User: The target is a SUKH superfamily protein from Bacteroidia, possibly just one domain of it.

Target sequence: MKYIENLETGGFNFIHRENPRDLPAEILKRYKNIPEDYLIFLKQFEQIITDDDTTWFNSIEDFNGESENAFTWNDFELQSLEIYNDDENESENVRKFWDNHLPIVLSVKGEYQYLAICLENDRHGEIVYGLEPEFEEVTKVCDNFEQLMVLMRNPLSNETLKYFL

Starting minibinder, 76 residues: RPEPKRIKLAEYEDELEELFDELEDFMEEYGLEGDYKKEFKKFIVKAVIKGEYGDNFDPDNLRELFEEFKEELLNQ

In silico complex, binder last:
């Protein structure tokens, strides 16, 4: 099943990548064992975003800091660190969480919210959902990226994904 | 994409310190417990994200939010 067709059916606009790009070394250094199906997918697009411009997949350009997007790929990590800026123990917990959760979809459609791939050994590949202001208190959405792409065909019928569309 | 609605709490350090002192007195007066400095910071961030202040957040907005936060604490 082609992921592009699911995403377009679900409400995303897809701009195909014409010129090959690689993820920056800093991302690959921070995030070990990124699922291969996600990496292949990530290289296929330049932009995936909803019509109202409020929900998007982080692109390679977002990860490289090269996009015109005013949101950074890790913007919610940075906002969470601002809350805990005077508590070194909590700041370290926040950084540890984000070292193990790769943000793949950001949304500002209502509340600030996101989907991430969990990279912890015992839950590796799980897709999780988080939102402001307790960004690190996540809920499991599904078992892996392939399942997420299947669900994205009809996101309005999913308990969590409906908030993104 | 909309412009990010963010606040840098460090820019309001002096104002927040005053409010944190008042919050400590409020907590003691009403016998409340918890990490309410952290909860107030979260309250501020959420209000900024909701866009209630447009592009012009200023110290008077912090006082207004503080009074709202205290009301929420008493209504729990």
């Amino acid at each position: 099943m082609k992921y592009i067709e699911n995403l377009e059916t679900g409400g995303f606009n897809f701009i195909h990548r014409e010129n090959p790009r690689d993820l920056p070394a800093e991302i690959l250094k921070r995030y070990k064992n990124i699922p291969e199906d996600y990496l292949i997918f990530l290289k296929q697009f330049e932009q995936i975003i909803t019509d109202d411009d409020t929900t998007w997949f982080n692109s390679i350009e977002d990860f490289n800091g090269e996009s015109e997007n005013a949101f950074t790929w890790n913007d919610f990590e940075l906002q969470s660190l601002e809350i805990y800026n005077d508590d070194e123990n909590e700041s370290e917990n926040v950084r540890k969480f984000w070292d193990n959760h790769l943000p793949i979809v950001l949304s500002v459609k209502g509340e600030y919210q996101y989907l991430a791939i969990c990279l912890e050994n015992d839950r590796h590949g799980e897709i999780v959902y988080g939102l402001e202001p307790e960004f690190e208190e996540v809920t499991k959405v599904c078992d892996n990226f392939e399942q997420l792409m299947v669900l994205m065909r009809n996101p309005l019928s999913n308990e969590t994904l409906k908030y993104f569309l | 994409r909309p412009e990010p609605k963010r606040i840098k709490l460090a820019e309001y350090e002096d104002e927040l310190e005053e409010l944190f002192d008042e919050l400590e007195d409020f907590m003691e007066e009403y016998g409340l417990e918890g990490d309410y400095k952290k909860e107030f910071k979260k309250f501020i961030v959420k209000a900024v994200i909701k866009g209630e202040y447009g592009d012009n957040f200023d110290p008077d907005n912090l006082r207004e939010l503080f009074e709202e936060f205290k009301e929420e604490l008493l209504n729990q």

What is the site like?

Expert: It is largely acidic, spanning the target's helical Gln79, Glu82 and Ile83, loops carrying Phe71, Asp87, Tyr112 and Glu132, and strand residues Ile49 and Trp56. Structures and outcomes here are computed, not measured, with each effect drawn from comparing modelled interfaces. Each variant is judged against the template, the best design so far.

User: What do the binder changes Glu3→Asp and Ile49→Asn do?

Expert: They are expected to help, and become the template. The start has no reliable pose, but now Asn49, in helix 2, hydrogen-bonds to the target's Gln79 and Glu132 and rests against its Tyr112. Asp3, in the N-terminal loop, only grazes the target, so the amide probably matters more.

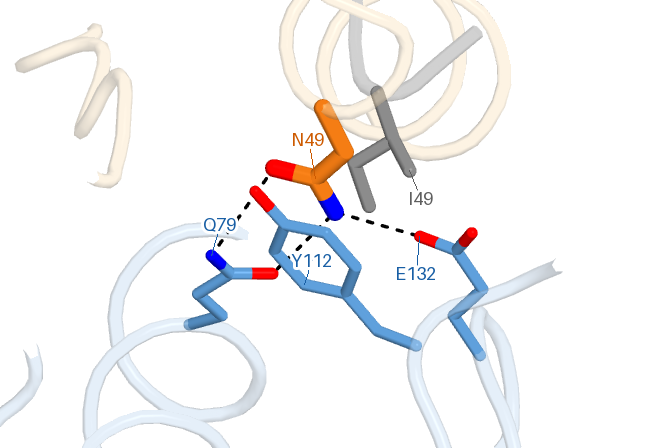
Ile49→Asn by Gln79, Tyr112 and Glu132, with the old side chain gray, the new one orange and target residues blue. Dashes in these pictures mark polar contacts in a single prediction; some don't hold up in repeat predictions, and the text doesn't count them.

User: What about Leu9→Tyr with Asn49→Leu?

Expert: This is expected to hurt badly, leaving no dependable pose. Leucine cannot supply Asn49's side-chain hydrogen bonds, though tyrosine may also disturb helix 1, where Leu9 meets the target's Glu82.

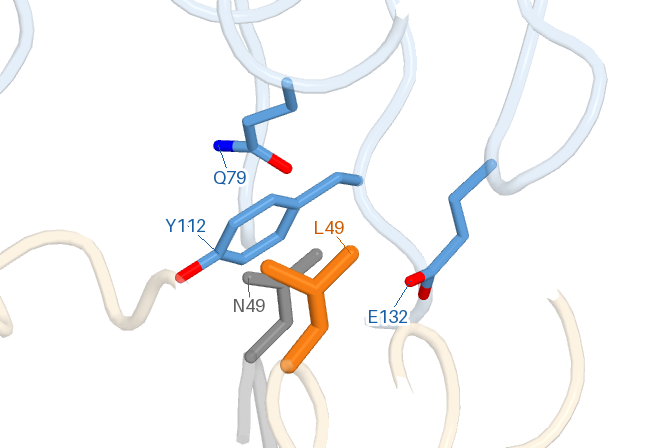
Asn49→Leu beside the target's Gln79, Tyr112 and Glu132.

User: Leu9→Lys and Lys46→Ala?

Expert: They should hurt greatly, and the placement becomes uncertain. Alanine removes a salt bridge from helix 2 to the target's Glu111, a plausible cause that cannot be separated from the new charge at position 9.

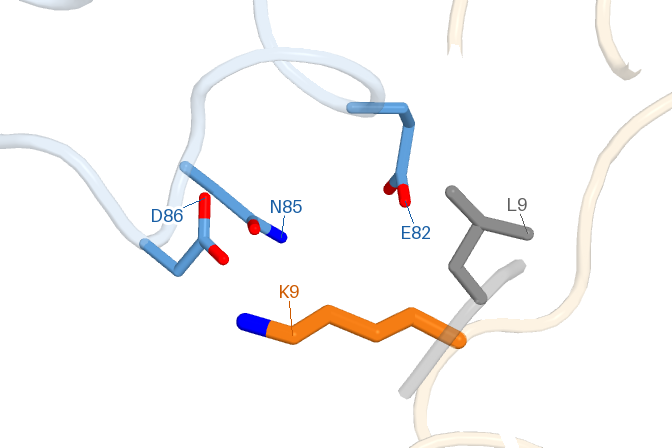
Leu9→Lys near the target's Glu82, Asn85 and Asp86.

User: How do Asp3→Asn and Asn49→Lys fare?

Expert: The prediction is that they hurt a lot, with no clear pose. Lysine might seem suited to the target's Glu132, but it is longer than asparagine and cannot accept hydrogen bonds, which may spoil the fit.

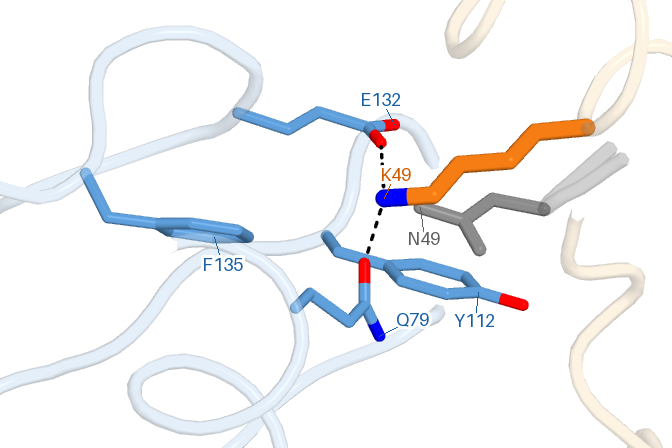
Asn49→Lys with the target's Gln79, Tyr112, Glu132 and Phe135.

User: And Arg1→Leu with Lys46→Leu?

Expert: These are expected to hurt. Binder residue 1 leaves the target's Ile49, Trp56 and Asn69 for a backbone hydrogen bond to Asp53. Salt bridges to the target's Asp62 and Glu111 both vanish, and Leu46's packing on Glu132 and Pro133 apparently cannot compensate.

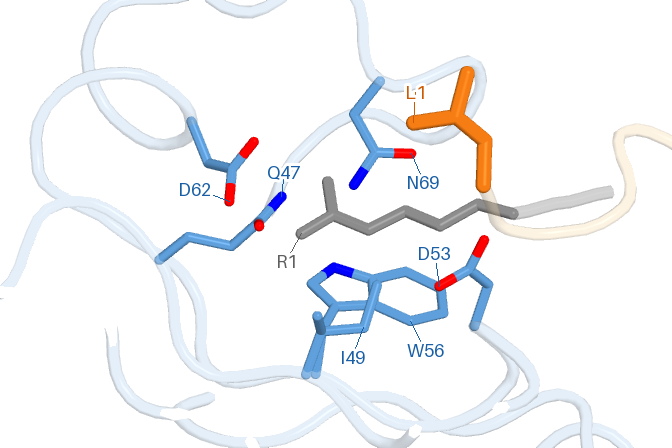
Arg1→Leu amid the target's Ile49, Asp53, Trp56, Asp62 and Asn69.

User: What happens with Leu9→Met and Lys42→Asn?

Expert: Little difference is expected, so the template stays. Met9 keeps leucine's contacts. In helix 2, Asn42 lets go of the target's Ile83 and Tyr84 and trades a salt bridge with Glu134 for a hydrogen bond. The binder's Lys38 switches from Asp87 to Glu134, perhaps compensating.

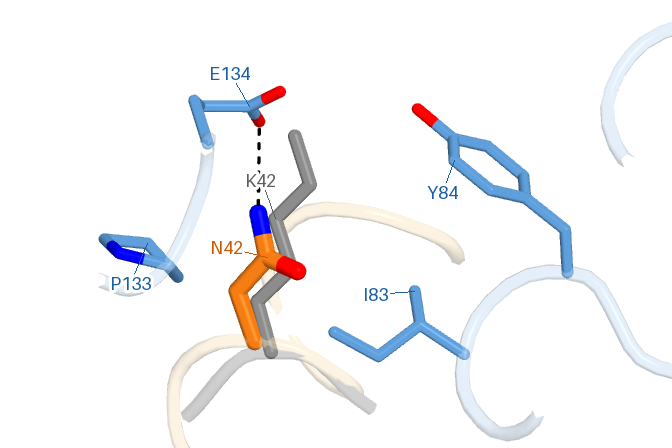
Lys42→Asn by the target's Ile83, Tyr84, Pro133 and Glu134.

User: Asp3→Trp plus Lys41→Ile?

Expert: That pair is expected to hurt severely, and no convincing pose remains. Isoleucine cannot reproduce the polar links from Lys41, in helix 2, to the target's Asn85 and Asp86, while tryptophan adds bulk to the loop. Either could be responsible.

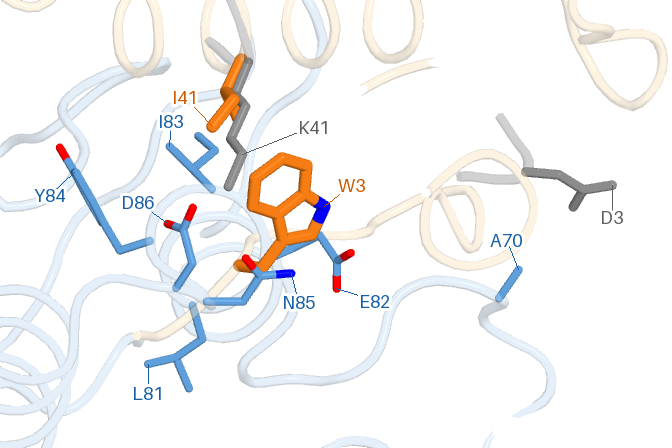
Lys41→Ile and Asp3→Trp laid onto the template's pose, with the target's Ala70 and Leu81 through Asp86.

User: What about Leu9→Met with Lys41→Leu?

Expert: The expected effect is neutral. Met9 again holds the target's Glu82, and Leu41 keeps touching Ile83 while dropping the links to Asn85 and Asp86. Those links look dispensable, which points to tryptophan or isoleucine's branched shape in the previous variant.

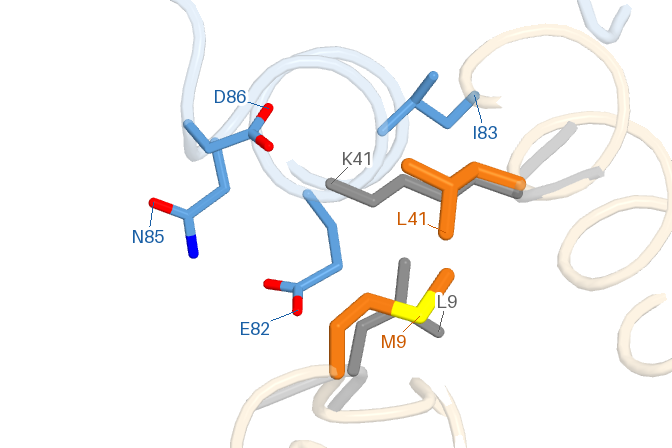
Lys41→Leu and Leu9→Met near the target's Glu82, Ile83, Asn85 and Asp86.

User: Pro4→Lys and Leu9→Tyr?

Expert: They are predicted to hurt, and the pose is unreliable. Pro4 lies against the target's Ala70 and Phe71, and its ring may steady the binder's loop. Tyr9 is also suspect, having now appeared in two poorer variants.

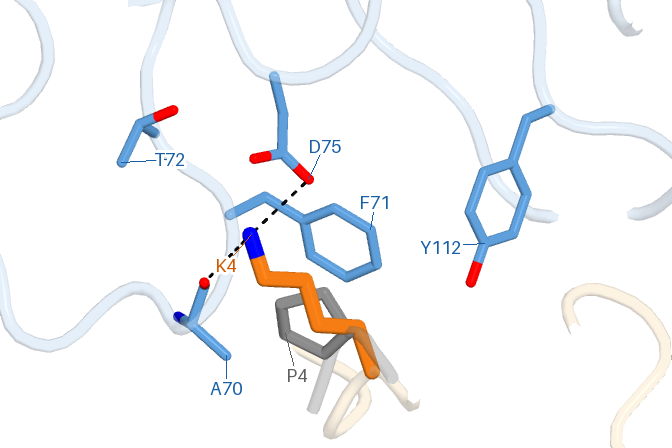
Pro4→Lys beside the target's Ala70, Phe71, Thr72, Asp75 and Tyr112.

User: What do Asn49→Arg and Glu68→Gln do?

Expert: Expect them to hurt. Arg49 gains a salt bridge to the target's Glu132 but loses the hydrogen bond to Gln79, and helix 2 sheds packing on Ile83, Glu111 and Glu134. Binder position 68, in helix 3, makes no lasting contact, so arginine's length is the likelier problem.

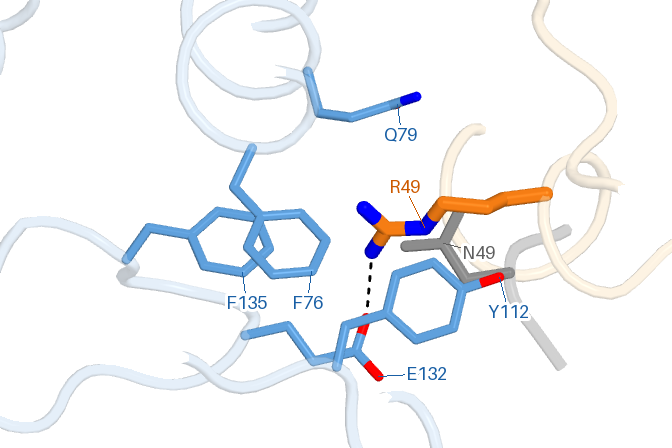
Asn49→Arg among the target's Phe76, Gln79, Tyr112, Glu132 and Phe135.

User: Leu9→Ile with Lys38→Arg?

Expert: This should neither help nor hurt. Ile9 preserves the contacts with the target's Glu82. Arg38, in helix 2, keeps the Asp87 salt bridge and Tyr84 packing while reaching Ile83, so either positive side chain seems to serve.

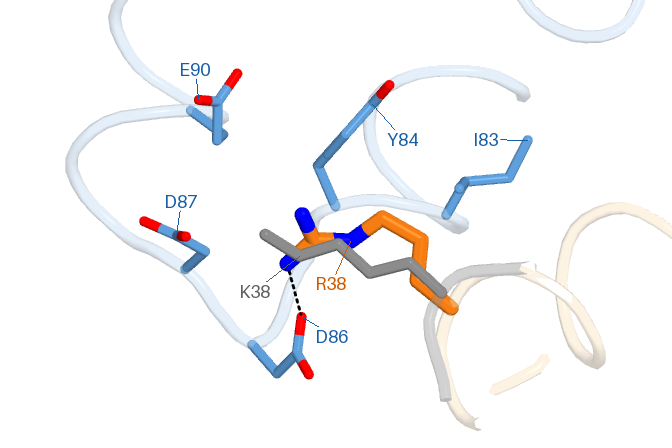
Lys38→Arg near the target's Ile83, Tyr84 and Asp87.

User: And Lys8→Tyr with Val45→Tyr?

Expert: These are expected to help, and both are carried forward. In helix 2, valine touches only the target's Ile83, whereas Tyr45 spreads across Gln79, Glu82 and Ile83. That broader cover probably outweighs some packing lost elsewhere, since loop position 8 merely brushes Glu82 before and after.

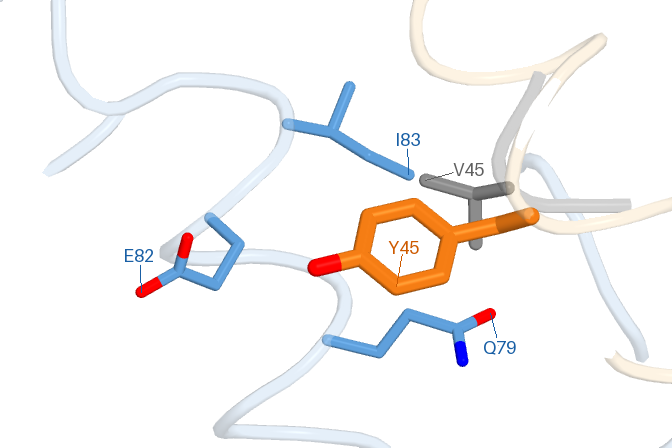
Val45→Tyr by the target's Gln79, Glu82 and Ile83.

User: How about Pro4→Phe and Asn49→His?

Expert: The pair is expected to hurt. His49 retains asparagine's contacts, Phe4 only skims the target, and the binder's Lys38 loses some packing on the target's Asp87. The contacts don't really explain this result.

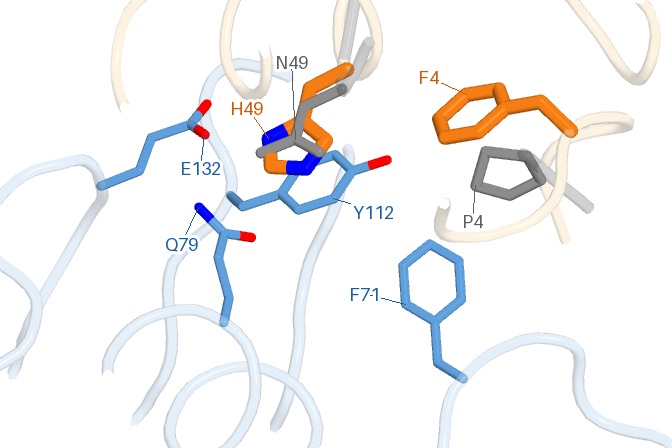
Asn49→His and Pro4→Phe with the target's Phe71, Gln79, Tyr112 and Glu132.

User: Ala10→Asp and Asn49→Leu?

Expert: They should hurt substantially, leaving the pose unresolved. Leucine again removes the hydrogen bonds to the target's Gln79 and Glu132. Asp10, in helix 1, could also be repelled by its Glu82.

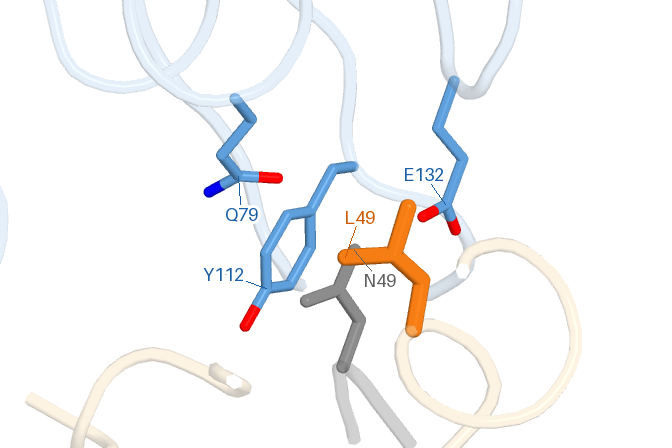
Asn49→Leu near the target's Gln79, Tyr112 and Glu132.

User: What about Lys42→Leu with Lys46→Leu?

Expert: Predictions have this hurting sharply. Both leucines touch the target, but the salt bridges to its Glu134 and Glu111 go, as does the one from the binder's Lys38 to Asp87. Nonpolar packing appears a poor substitute on this acidic surface.

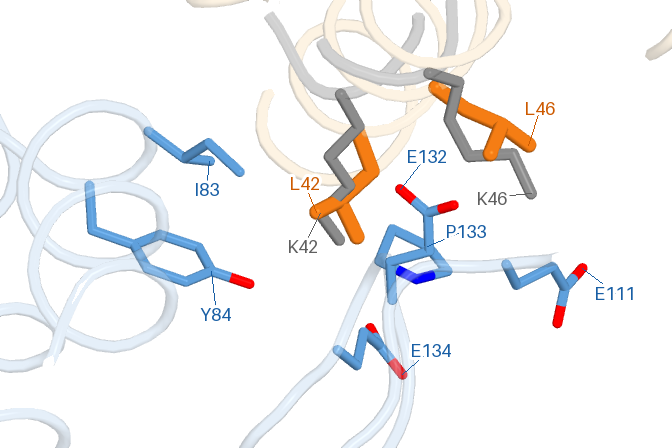
Lys42→Leu and Lys46→Leu by the target's Ile83, Tyr84, Glu111 and Glu132 through Glu134.

User: Arg1→Lys and Asp3→Gln?

Expert: They are expected to help greatly, giving a new template. Lys1 keeps the Asp62 salt bridge and the packing on the target's Ile49 and Trp56. It shifts from Asn69 to Ala70, while Gln3 does the reverse. The binder's Pro2 gains the target's Trp56 and Phe71, and Lys42 regains Tyr84. A better-seated loop with one less negative charge may explain it, though neither change is isolated.

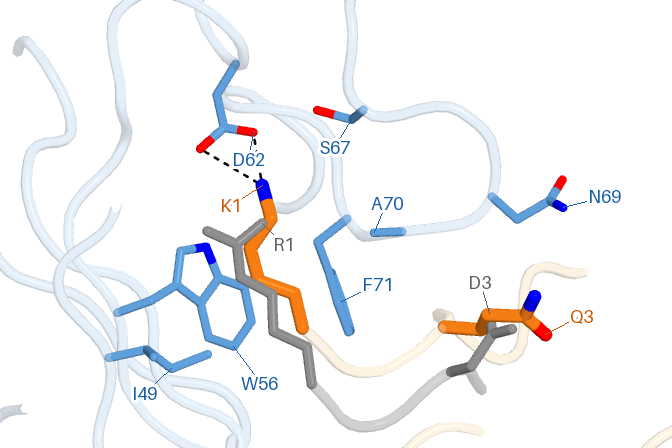
Arg1→Lys and Asp3→Gln near the target's Ile49, Trp56, Asp62, Asn69, Ala70 and Phe71.

User: Tyr45→Ser with Asn49→Met?

Expert: This is expected to hurt heavily, with no trustworthy pose. Serine is too small to cover the target's Gln79, Glu82 and Ile83, and methionine lacks asparagine's amide, so two neighboring anchors probably go together.

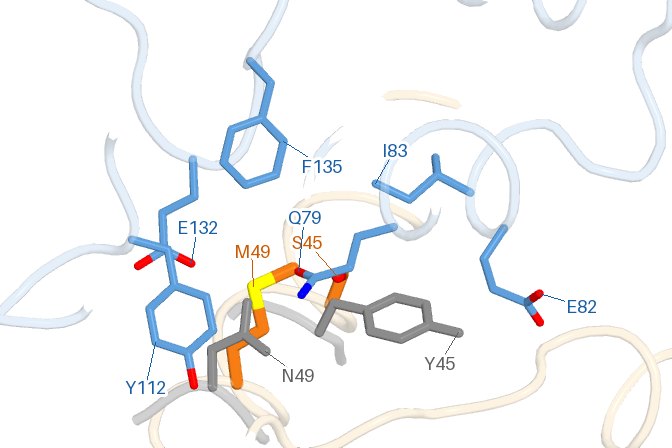
Asn49→Met and Tyr45→Ser with the target's Gln79, Glu82, Ile83, Tyr112 and Glu132.

User: And Lys1→Val with Pro4→Ala?

Expert: These too should hurt considerably. Val1 abandons the target's Ile49, Trp56 and Asp62 for Asp53 and Glu68, while Ala4 scarcely reaches Ala70 and Phe71. The loop gains other contacts, but they seem not to replace the charged tip and proline ring.

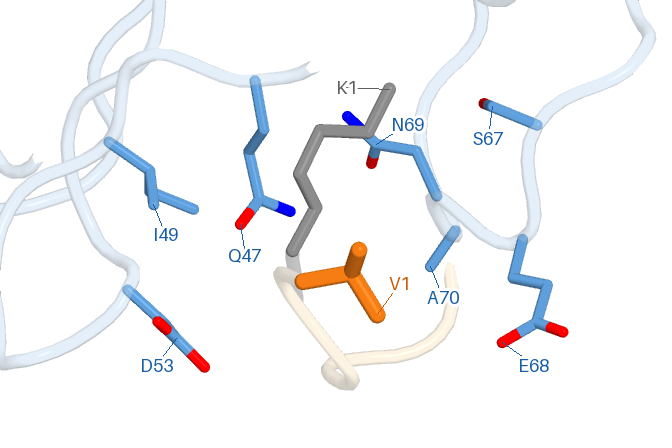
Lys1→Val amid the target's Ile49, Asp53, Glu68, Asn69 and Ala70.

User: Which design is best overall, and what does this target want?

Expert: The best carries Arg1→Lys, Glu3→Gln, Lys8→Tyr, Val45→Tyr and Ile49→Asn. It is predicted to far outperform the start, with a confidently modelled interface.

Final sequence: KPQPKRIYLAEYEDELEELFDELEDFMEEYGLEGDYKKEFKKFIYKAVNKGEYGDNFDPDNLRELFEEFKEELLNQ

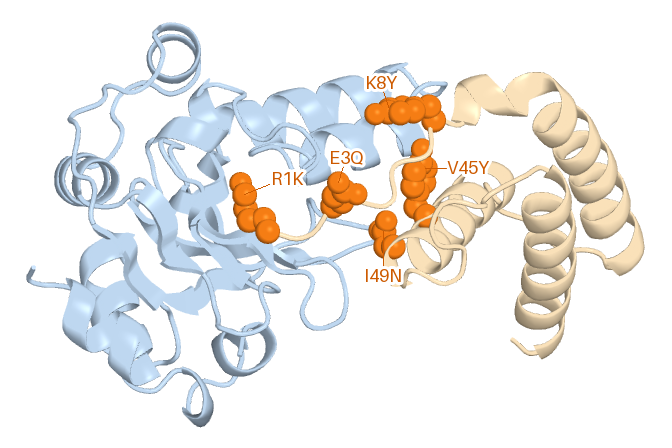
The final complex, target pale blue and binder pale orange, with side chains that differ from the start as orange spheres.

The predictions favor two contact regions. In the binder's N-terminal loop, they favor a positive residue 1 reaching the target's Asp62 and lying on Trp56, prolines at 2 and 4 against Phe71, and neutral Gln3. Binder Arg6 adds a salt bridge to the target's Asp75, though it is never varied.

In helix 2, they favor Asn49's compact amide between the target's Gln79 and Glu132, Tyr45's broad ring over Ile83, and positive side chains at 38, 42 and 46 facing Asp87, Glu134 and Glu111. Binder position 9 tolerates methionine or isoleucine, 41 leucine, and 42 asparagine.

Because changes come in pairs, individual causes remain inferences, but the predictions argue against nonpolar or larger residues at binder position 49, nonpolar ones at 1 and 46, tyrosine at 9, and replacing Pro4.